Tuning a minibinder against FliJ

One lysine on the flagellar protein FliJ meets the starting binder in two ways: its hydrocarbon stem lies against two isoleucines, while its charged tip pairs with two acidic side chains. The binder has 71 residues and approaches this helical site with its first two helices. All structures and binding effects described here are predicted, not measured.

Target sequence: MASKAQLETLMDLARRETDDAAKRLGASLKQVEEEKQKHEMLVGFQQEYINKFEAAQVAGITPMAYRNFVAFIDKLDTAVKGQQEMIKHAEYRSEQEKAAWQTSERKRMSYSTLNERADAAALKLENQRDQKAMDEHAARGAFYKR

Starting binder: SRAILIEIARDVLSDYKASGSEEAKANLEFFAKFLESVLDGFDDDDDDDDDEEDDEELKDLAKEMTDLASQ

Modelled complex:
């Protein structure tokens, strides 16, 4: 059975492990948001460029300019799809970090429960000793007055 | 892979250098900011970059675009 000092050391180590896991999870969630922001920027740019293409067609556009617009929009679409994959990878990483944090938190809670049980058992024993001492004192006093 | 971003950057630069138009400059300004955001993300967990030469070219292009946009 682990001593009180050993249990306190284990609880402290588990707390540090949980804190480290929480930091990694937080960083991974920040990266998910950053990759989503990059995607939104690129999609917004693509839409503005498509709008420019439509305006140029209304104003009159050469066949060469038409092909250049289409080629550039296709390159933007490829970049948007690449950014979608970056989001998926960041989301997958964040799920792994969440699982790691949950595992470390369960360990920390289990040590906390063991410590609470040990404290409760020690208190119960101390109360039993105190009650026995008080009962013996009262009985001794009554005996003498008799 | 960063290859498509390099292609786009080259196209945006070439268009601005050829036309000097306000539209081309606005594209340059936007893509310079976008590339800055992409390159900022490289500092974290990218120990295992499989295309470091592309990353360096992209950094060079982004710097040129930013410099030209500030003129």

That lysine is the target's Lys75. Every mutation below is in the binder, and each variant is built from and compared with the current lead, initially the starting design.

Variant 1. Ile4 to Gln, Phe30 to Trp and Phe31 to Ile are together predicted to be very harmful. In the lead, Ile4 on helix 1 rests against target Lys75, Thr78 and Ala79, while Phe30 on helix 2 covers target Met41 and Phe45. No reliable complex emerges, and no single mutation can be blamed.

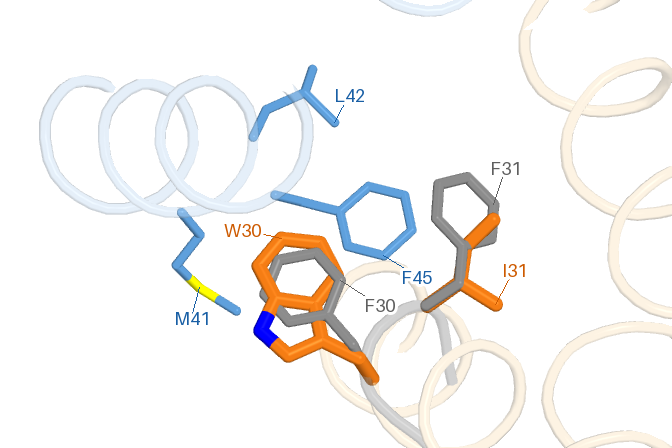
Phe30 to Trp and Phe31 to Ile on the earlier pose near target Met41, Leu42 and Phe45, with old side chains gray, new ones orange and target residues blue. Dashes in these pictures mark polar contacts in a single prediction; only those that persist from model to model count as bonds in the text.

Variant 2. The calculation strongly disfavors Glu7 to Met, Phe30 to Val and Phe31 to Leu. Methionine cannot keep Glu7's salt bridge to target Lys75, and helix 2 gives up two aromatic rings. Either loss could matter, but the binder cannot be placed with confidence.

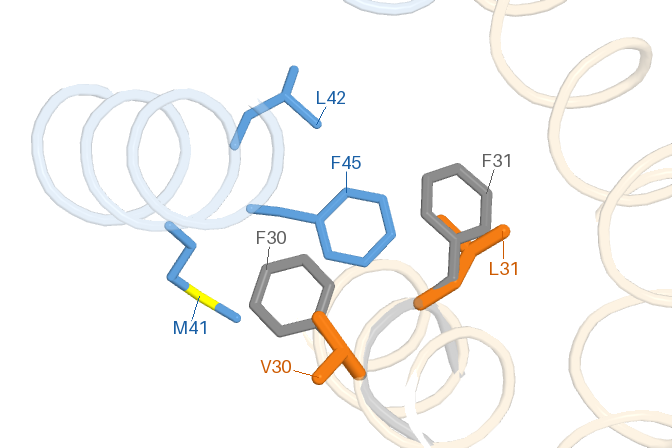
Phe30 to Val and Phe31 to Leu on the earlier pose, beside target Met41, Leu42 and Phe45.

Variant 3. Asp45 to Glu is predicted to be harmless but no improvement, so the lead stands. Neither acid makes lasting contact with FliJ from this loop position.

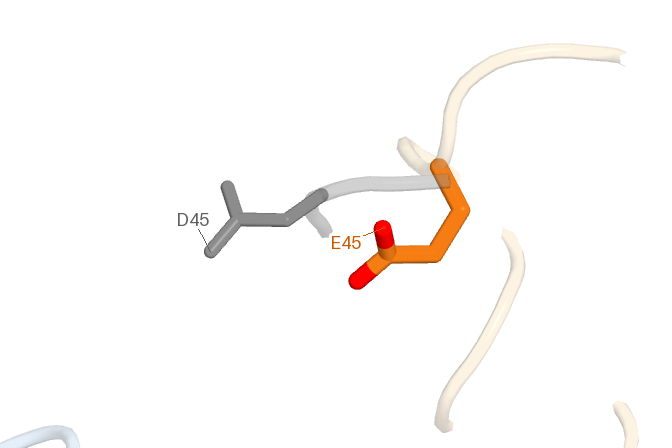
Asp45 to Glu, overlaid on the new pose, with no target residue nearby.

Variant 4. Predicted affinity rises with Ala3 to Asn, Ala26 to His and Phe34 to Tyr, making this the current lead. On helix 2, His26 hydrogen-bonds to target Glu48, where alanine offered no contact. Tyr34 keeps the ring's packing against target Lys38, Met41 and Leu42 and adds a hydrogen bond to target Gln83. Position 3 stays off the interface. Credit belongs to the three mutations as a group.

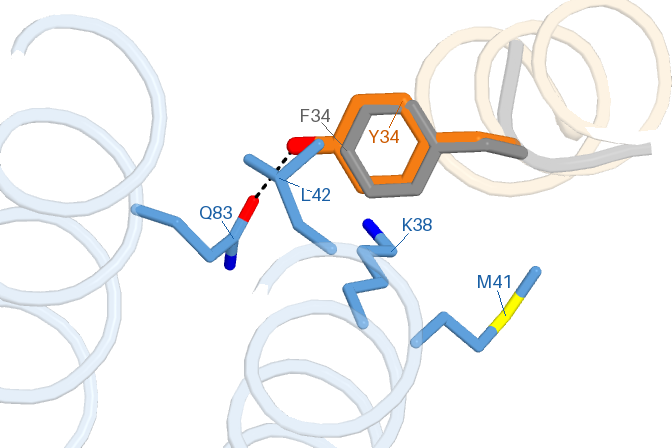
Phe34 to Tyr among target Lys38, Met41, Leu42 and Gln83.

Variant 5. Ile4 to Tyr is computed to be highly unfavorable. The ring leaves target Lys75 and Thr78 and reaches toward Gly82 and the backbone of Gln83. Binder Ile8 also loses target Leu76, suggesting that the extra bulk unseats helix 1.

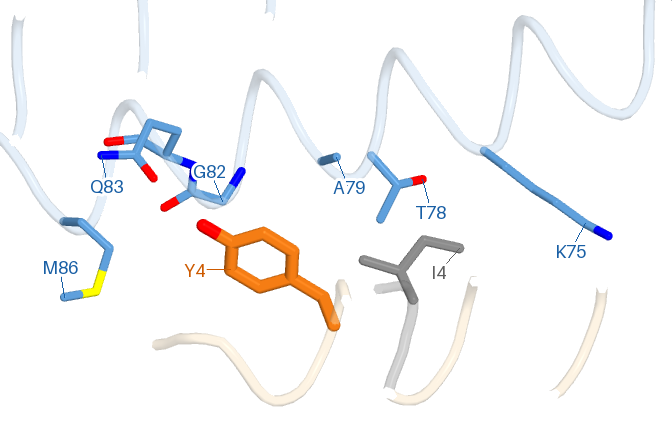
Ile4 to Tyr with target Lys75, Thr78, Ala79, Gly82 and Gln83.

Variant 6. Glu23 to Asp, Asn27 to Ala and Tyr34 to Phe are predicted to be neutral overall and are not kept. The shorter acid preserves a salt bridge to target Lys52, and Ala27 still touches target Phe45. Phe34 retains its packing but gives up the hydrogen bond to target Gln83.

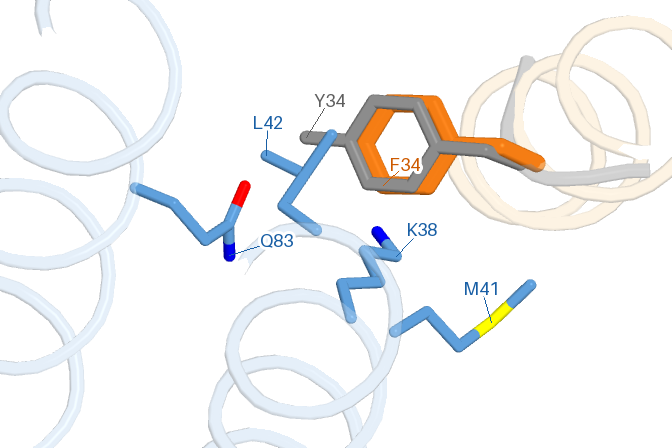
Tyr34 to Phe beside target Lys38, Met41, Leu42 and Gln83.

Variant 7. With Ser37 to Arg, predicted affinity falls sharply. This helix 2 serine sits against target Lys38, whereas arginine pairs with target Glu48 in a shifted pose. Binder Ile4 and Ile8 both come away from target Lys75, so the new salt bridge probably costs more in packing than it returns.

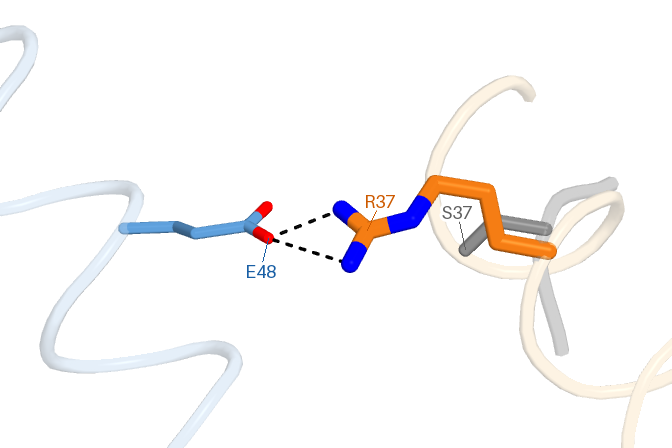
Ser37 to Arg with target Glu48, the old binder overlaid on the new pose.

Variant 8. Leu5 to Phe, Ile8 to Ala and Phe30 to Met are strongly disfavored by the calculation. Ile8 normally nestles among target Phe72, Lys75 and Leu76, a space alanine is probably too small to fill. With three mutations and no trustworthy pose, that explanation stays tentative.

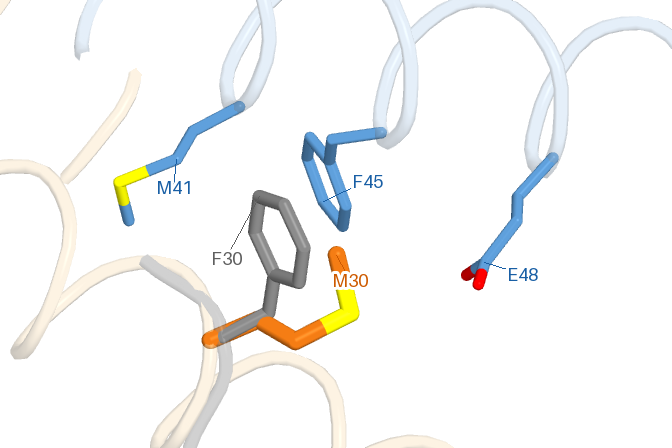
Phe30 to Met on the earlier pose, near target Met41, Phe45 and Glu48.

Variant 9. Asn27 to Ala alone is predicted to be harmless, and the lead is unchanged. Alanine keeps the contact with target Phe45 and adds target Tyr49, a reasonable setting for a methyl group. Elsewhere, a backbone hydrogen bond between binder Ser37 and target Lys38 disappears.

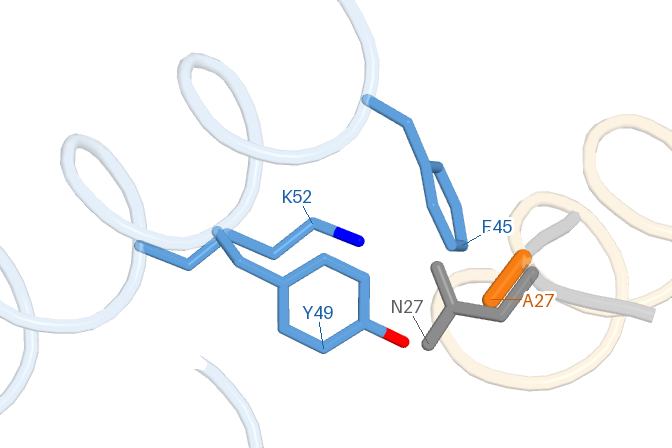
Asn27 to Ala near target Phe45, Tyr49 and Lys52.

Variant 10. Ile4 to Pro is computed to be unfavorable. The binder adopts a different pose, with position 4 facing target Lys38, Leu42 and Gln83 instead of its usual patch. Proline lacks isoleucine's reach and a backbone hydrogen-bond donor, either of which might unsettle helix 1.

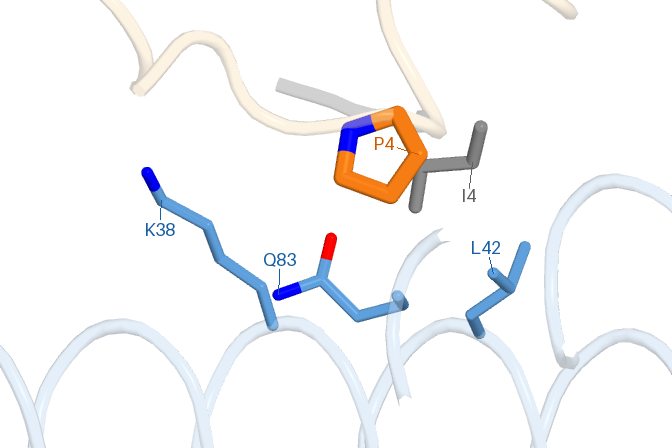
Ile4 to Pro with target Lys38, Leu42 and Gln83, the old binder overlaid on the new pose.

Variant 11. Predicted affinity holds steady with Ile4 to Leu, Glu7 to Asp and Phe30 to Leu, which are not carried forward. Leu4 keeps isoleucine's partners, and Asp7 still pairs with target Lys75. Leu30 holds target Phe45 but loses Met41, and binder His26 loses its hydrogen bond. A new salt bridge from binder Asp15 to target Lys52 may help compensate.

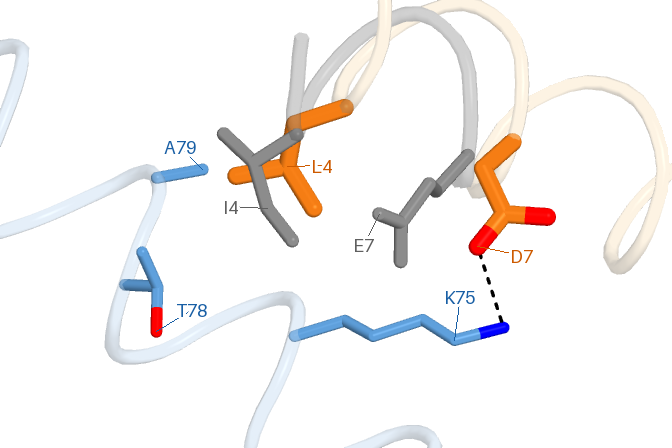
Ile4 to Leu and Glu7 to Asp beside target Lys75, Thr78 and Ala79.

Variant 12. Asp11 to His is predicted to be harmful. Both side chains lean on target Phe72 from helix 1, but the largely uncharged histidine forms no salt bridge with target Lys75. That lost pairing is the likely cause.

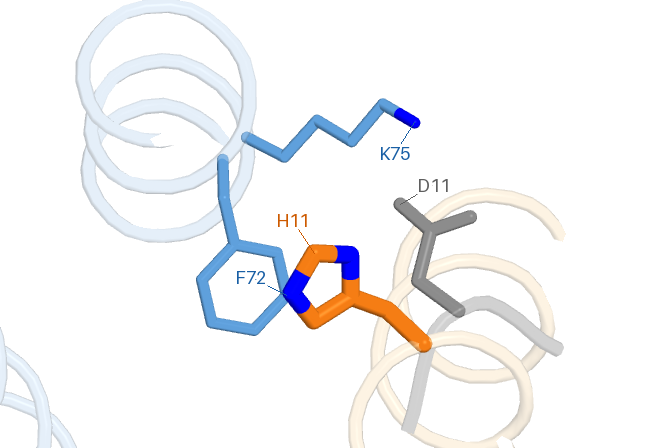
Asp11 to His with target Phe72 and Lys75.

Variant 13. The calculation is indifferent to Asp45 to Trp, so the lead stays. Aspartate only grazes target Arg93, and tryptophan finds no stable partner. Even a large ring appears to matter little in this loop.

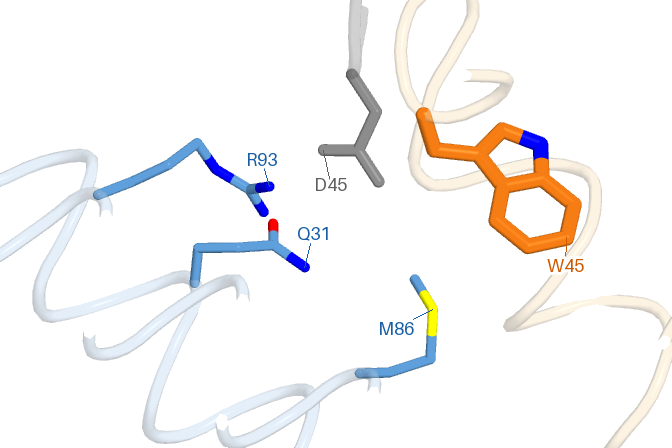
Asp45 to Trp with target Gln31, Met86 and Arg93.

Variant 14. Combining Ile4 to Gln, Val38 to Gln and Phe42 to Thr makes predicted affinity fall steeply. Polar Gln4 keeps only target Thr78 from isoleucine's patch, a plausible but unisolated cause. On helix 2, Gln38 gains a hydrogen bond to target Gln83, while position 42 remains out of contact.

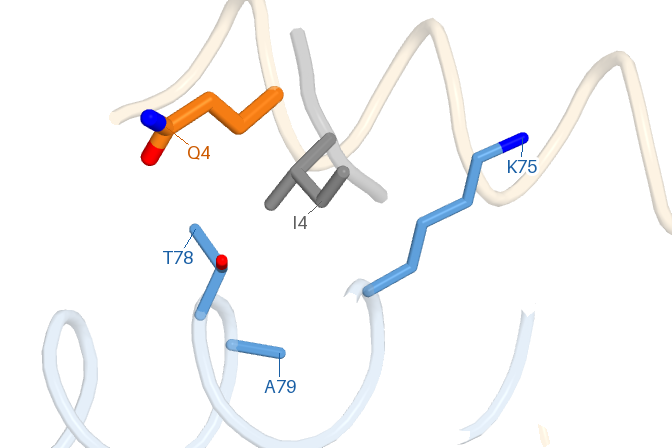
Ile4 to Gln near target Lys75, Thr78 and Ala79.

Variant 15. Tyr34 to Phe on its own is favored by the calculation and gives the new current lead. The ring still lies against target Lys38, Met41 and Leu42, and binder Phe31 now settles onto target Phe45 and Leu76. The hydrogen bond to target Gln83 thus seems dispensable, and the added packing may explain the gain. In variant 6, the accompanying mutations may have masked this benefit.

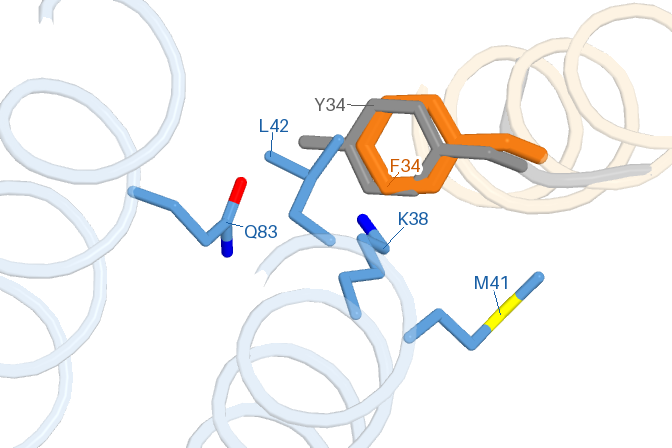
Tyr34 to Phe among target Lys38, Met41, Leu42 and Gln83.

Variant 16. Glu7 to Met, Lys33 to Ser and Phe34 to Leu are computed to be very unfavorable. In the lead, Glu7 only brushes target Lys75, while Lys33 and Phe34 both cover target Met41. Shrinking that pair may weaken helix 2's hold, though there is no dependable pose to confirm it.

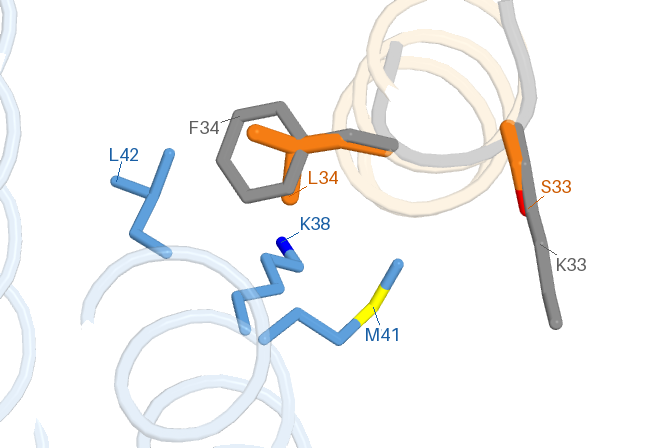
Phe34 to Leu and Lys33 to Ser on the earlier pose, near target Lys38, Met41 and Leu42.

Variant 17. Asn27 to Ala, Phe30 to Lys and Gly41 to Ser are predicted to be harmless together, without displacing the lead. Lys30 stays against target Phe45 and trades Met41 and Leu42 for a salt bridge to Glu48, which binder His26 releases. Ala27 adds target Tyr49, and Ser41 hydrogen-bonds to target Lys38. Gains and losses appear to cancel.

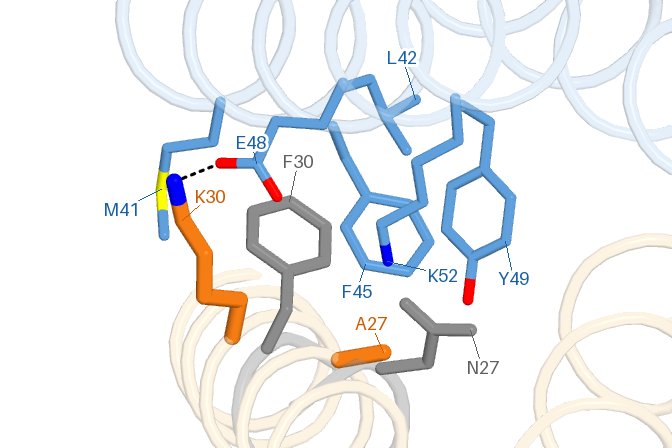
Phe30 to Lys and Asn27 to Ala with target Met41, Leu42, Phe45, Glu48 and Tyr49.

Variant 18. Asn27 to Ala, now alone in the Phe34 background, is disfavored by the calculation. Alanine again touches target Phe45 and Tyr49, but binder His26, Phe30 and Phe31 lose packing against target Glu48, Leu42 and Leu76, respectively. The same mutation is neutral in variant 9, perhaps because that earlier lead has less packing to lose.

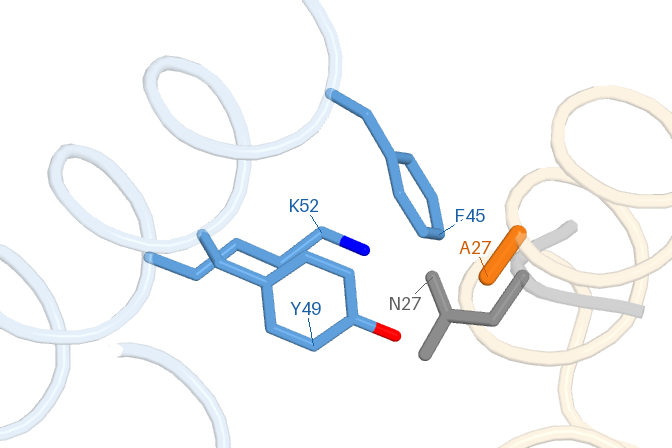
Asn27 to Ala beside target Phe45, Tyr49 and Lys52.

The best design overall is variant 15, which has a confidently modelled interface and is predicted to improve on the start. With position 34 back to phenylalanine, it carries only Ala3 to Asn and Ala26 to His. His26 is the likelier contributor because it touches FliJ, but the two are never tested separately.

Final binder: SRNILIEIARDVLSDYKASGSEEAKHNLEFFAKFLESVLDGFDDDDDDDDDEEDDEELKDLAKEMTDLASQ

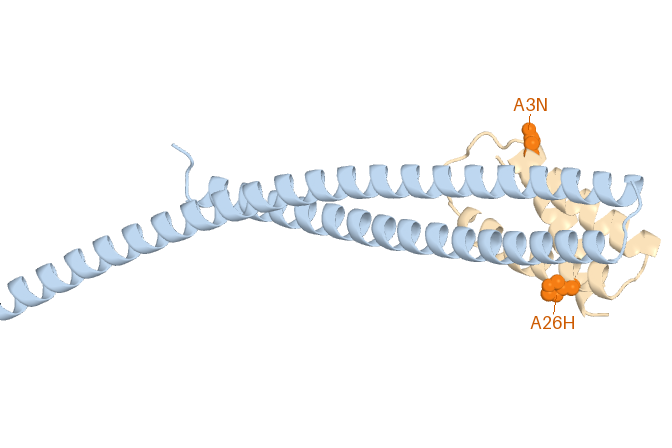
The final complex, with FliJ pale blue, the binder pale orange and its changed side chains, Asn3 and His26, as orange spheres.

So what does FliJ want from a binder? On helix 1, the predictions favor branched hydrophobic side chains at positions 4, 8 and 12, covering the target from Phe72 to Ala79, and an acid at position 11 to pair with target Lys75. Leucine appears tolerable at position 4. Tyrosine and proline are disfavored there, as are both combinations containing glutamine.

On helix 2, they favor phenylalanines at 30, 31 and 34 over target Met41, Leu42 and Phe45, with His26 facing target Glu48 and Asn27 retained. Position 30 has some latitude, accepting leucine or lysine alongside other mutations, while loop position 45 offers no computed gain. The predictions argue against arginine at 37 and, more broadly, against gaining a polar contact at the expense of helix 1's hydrophobic packing.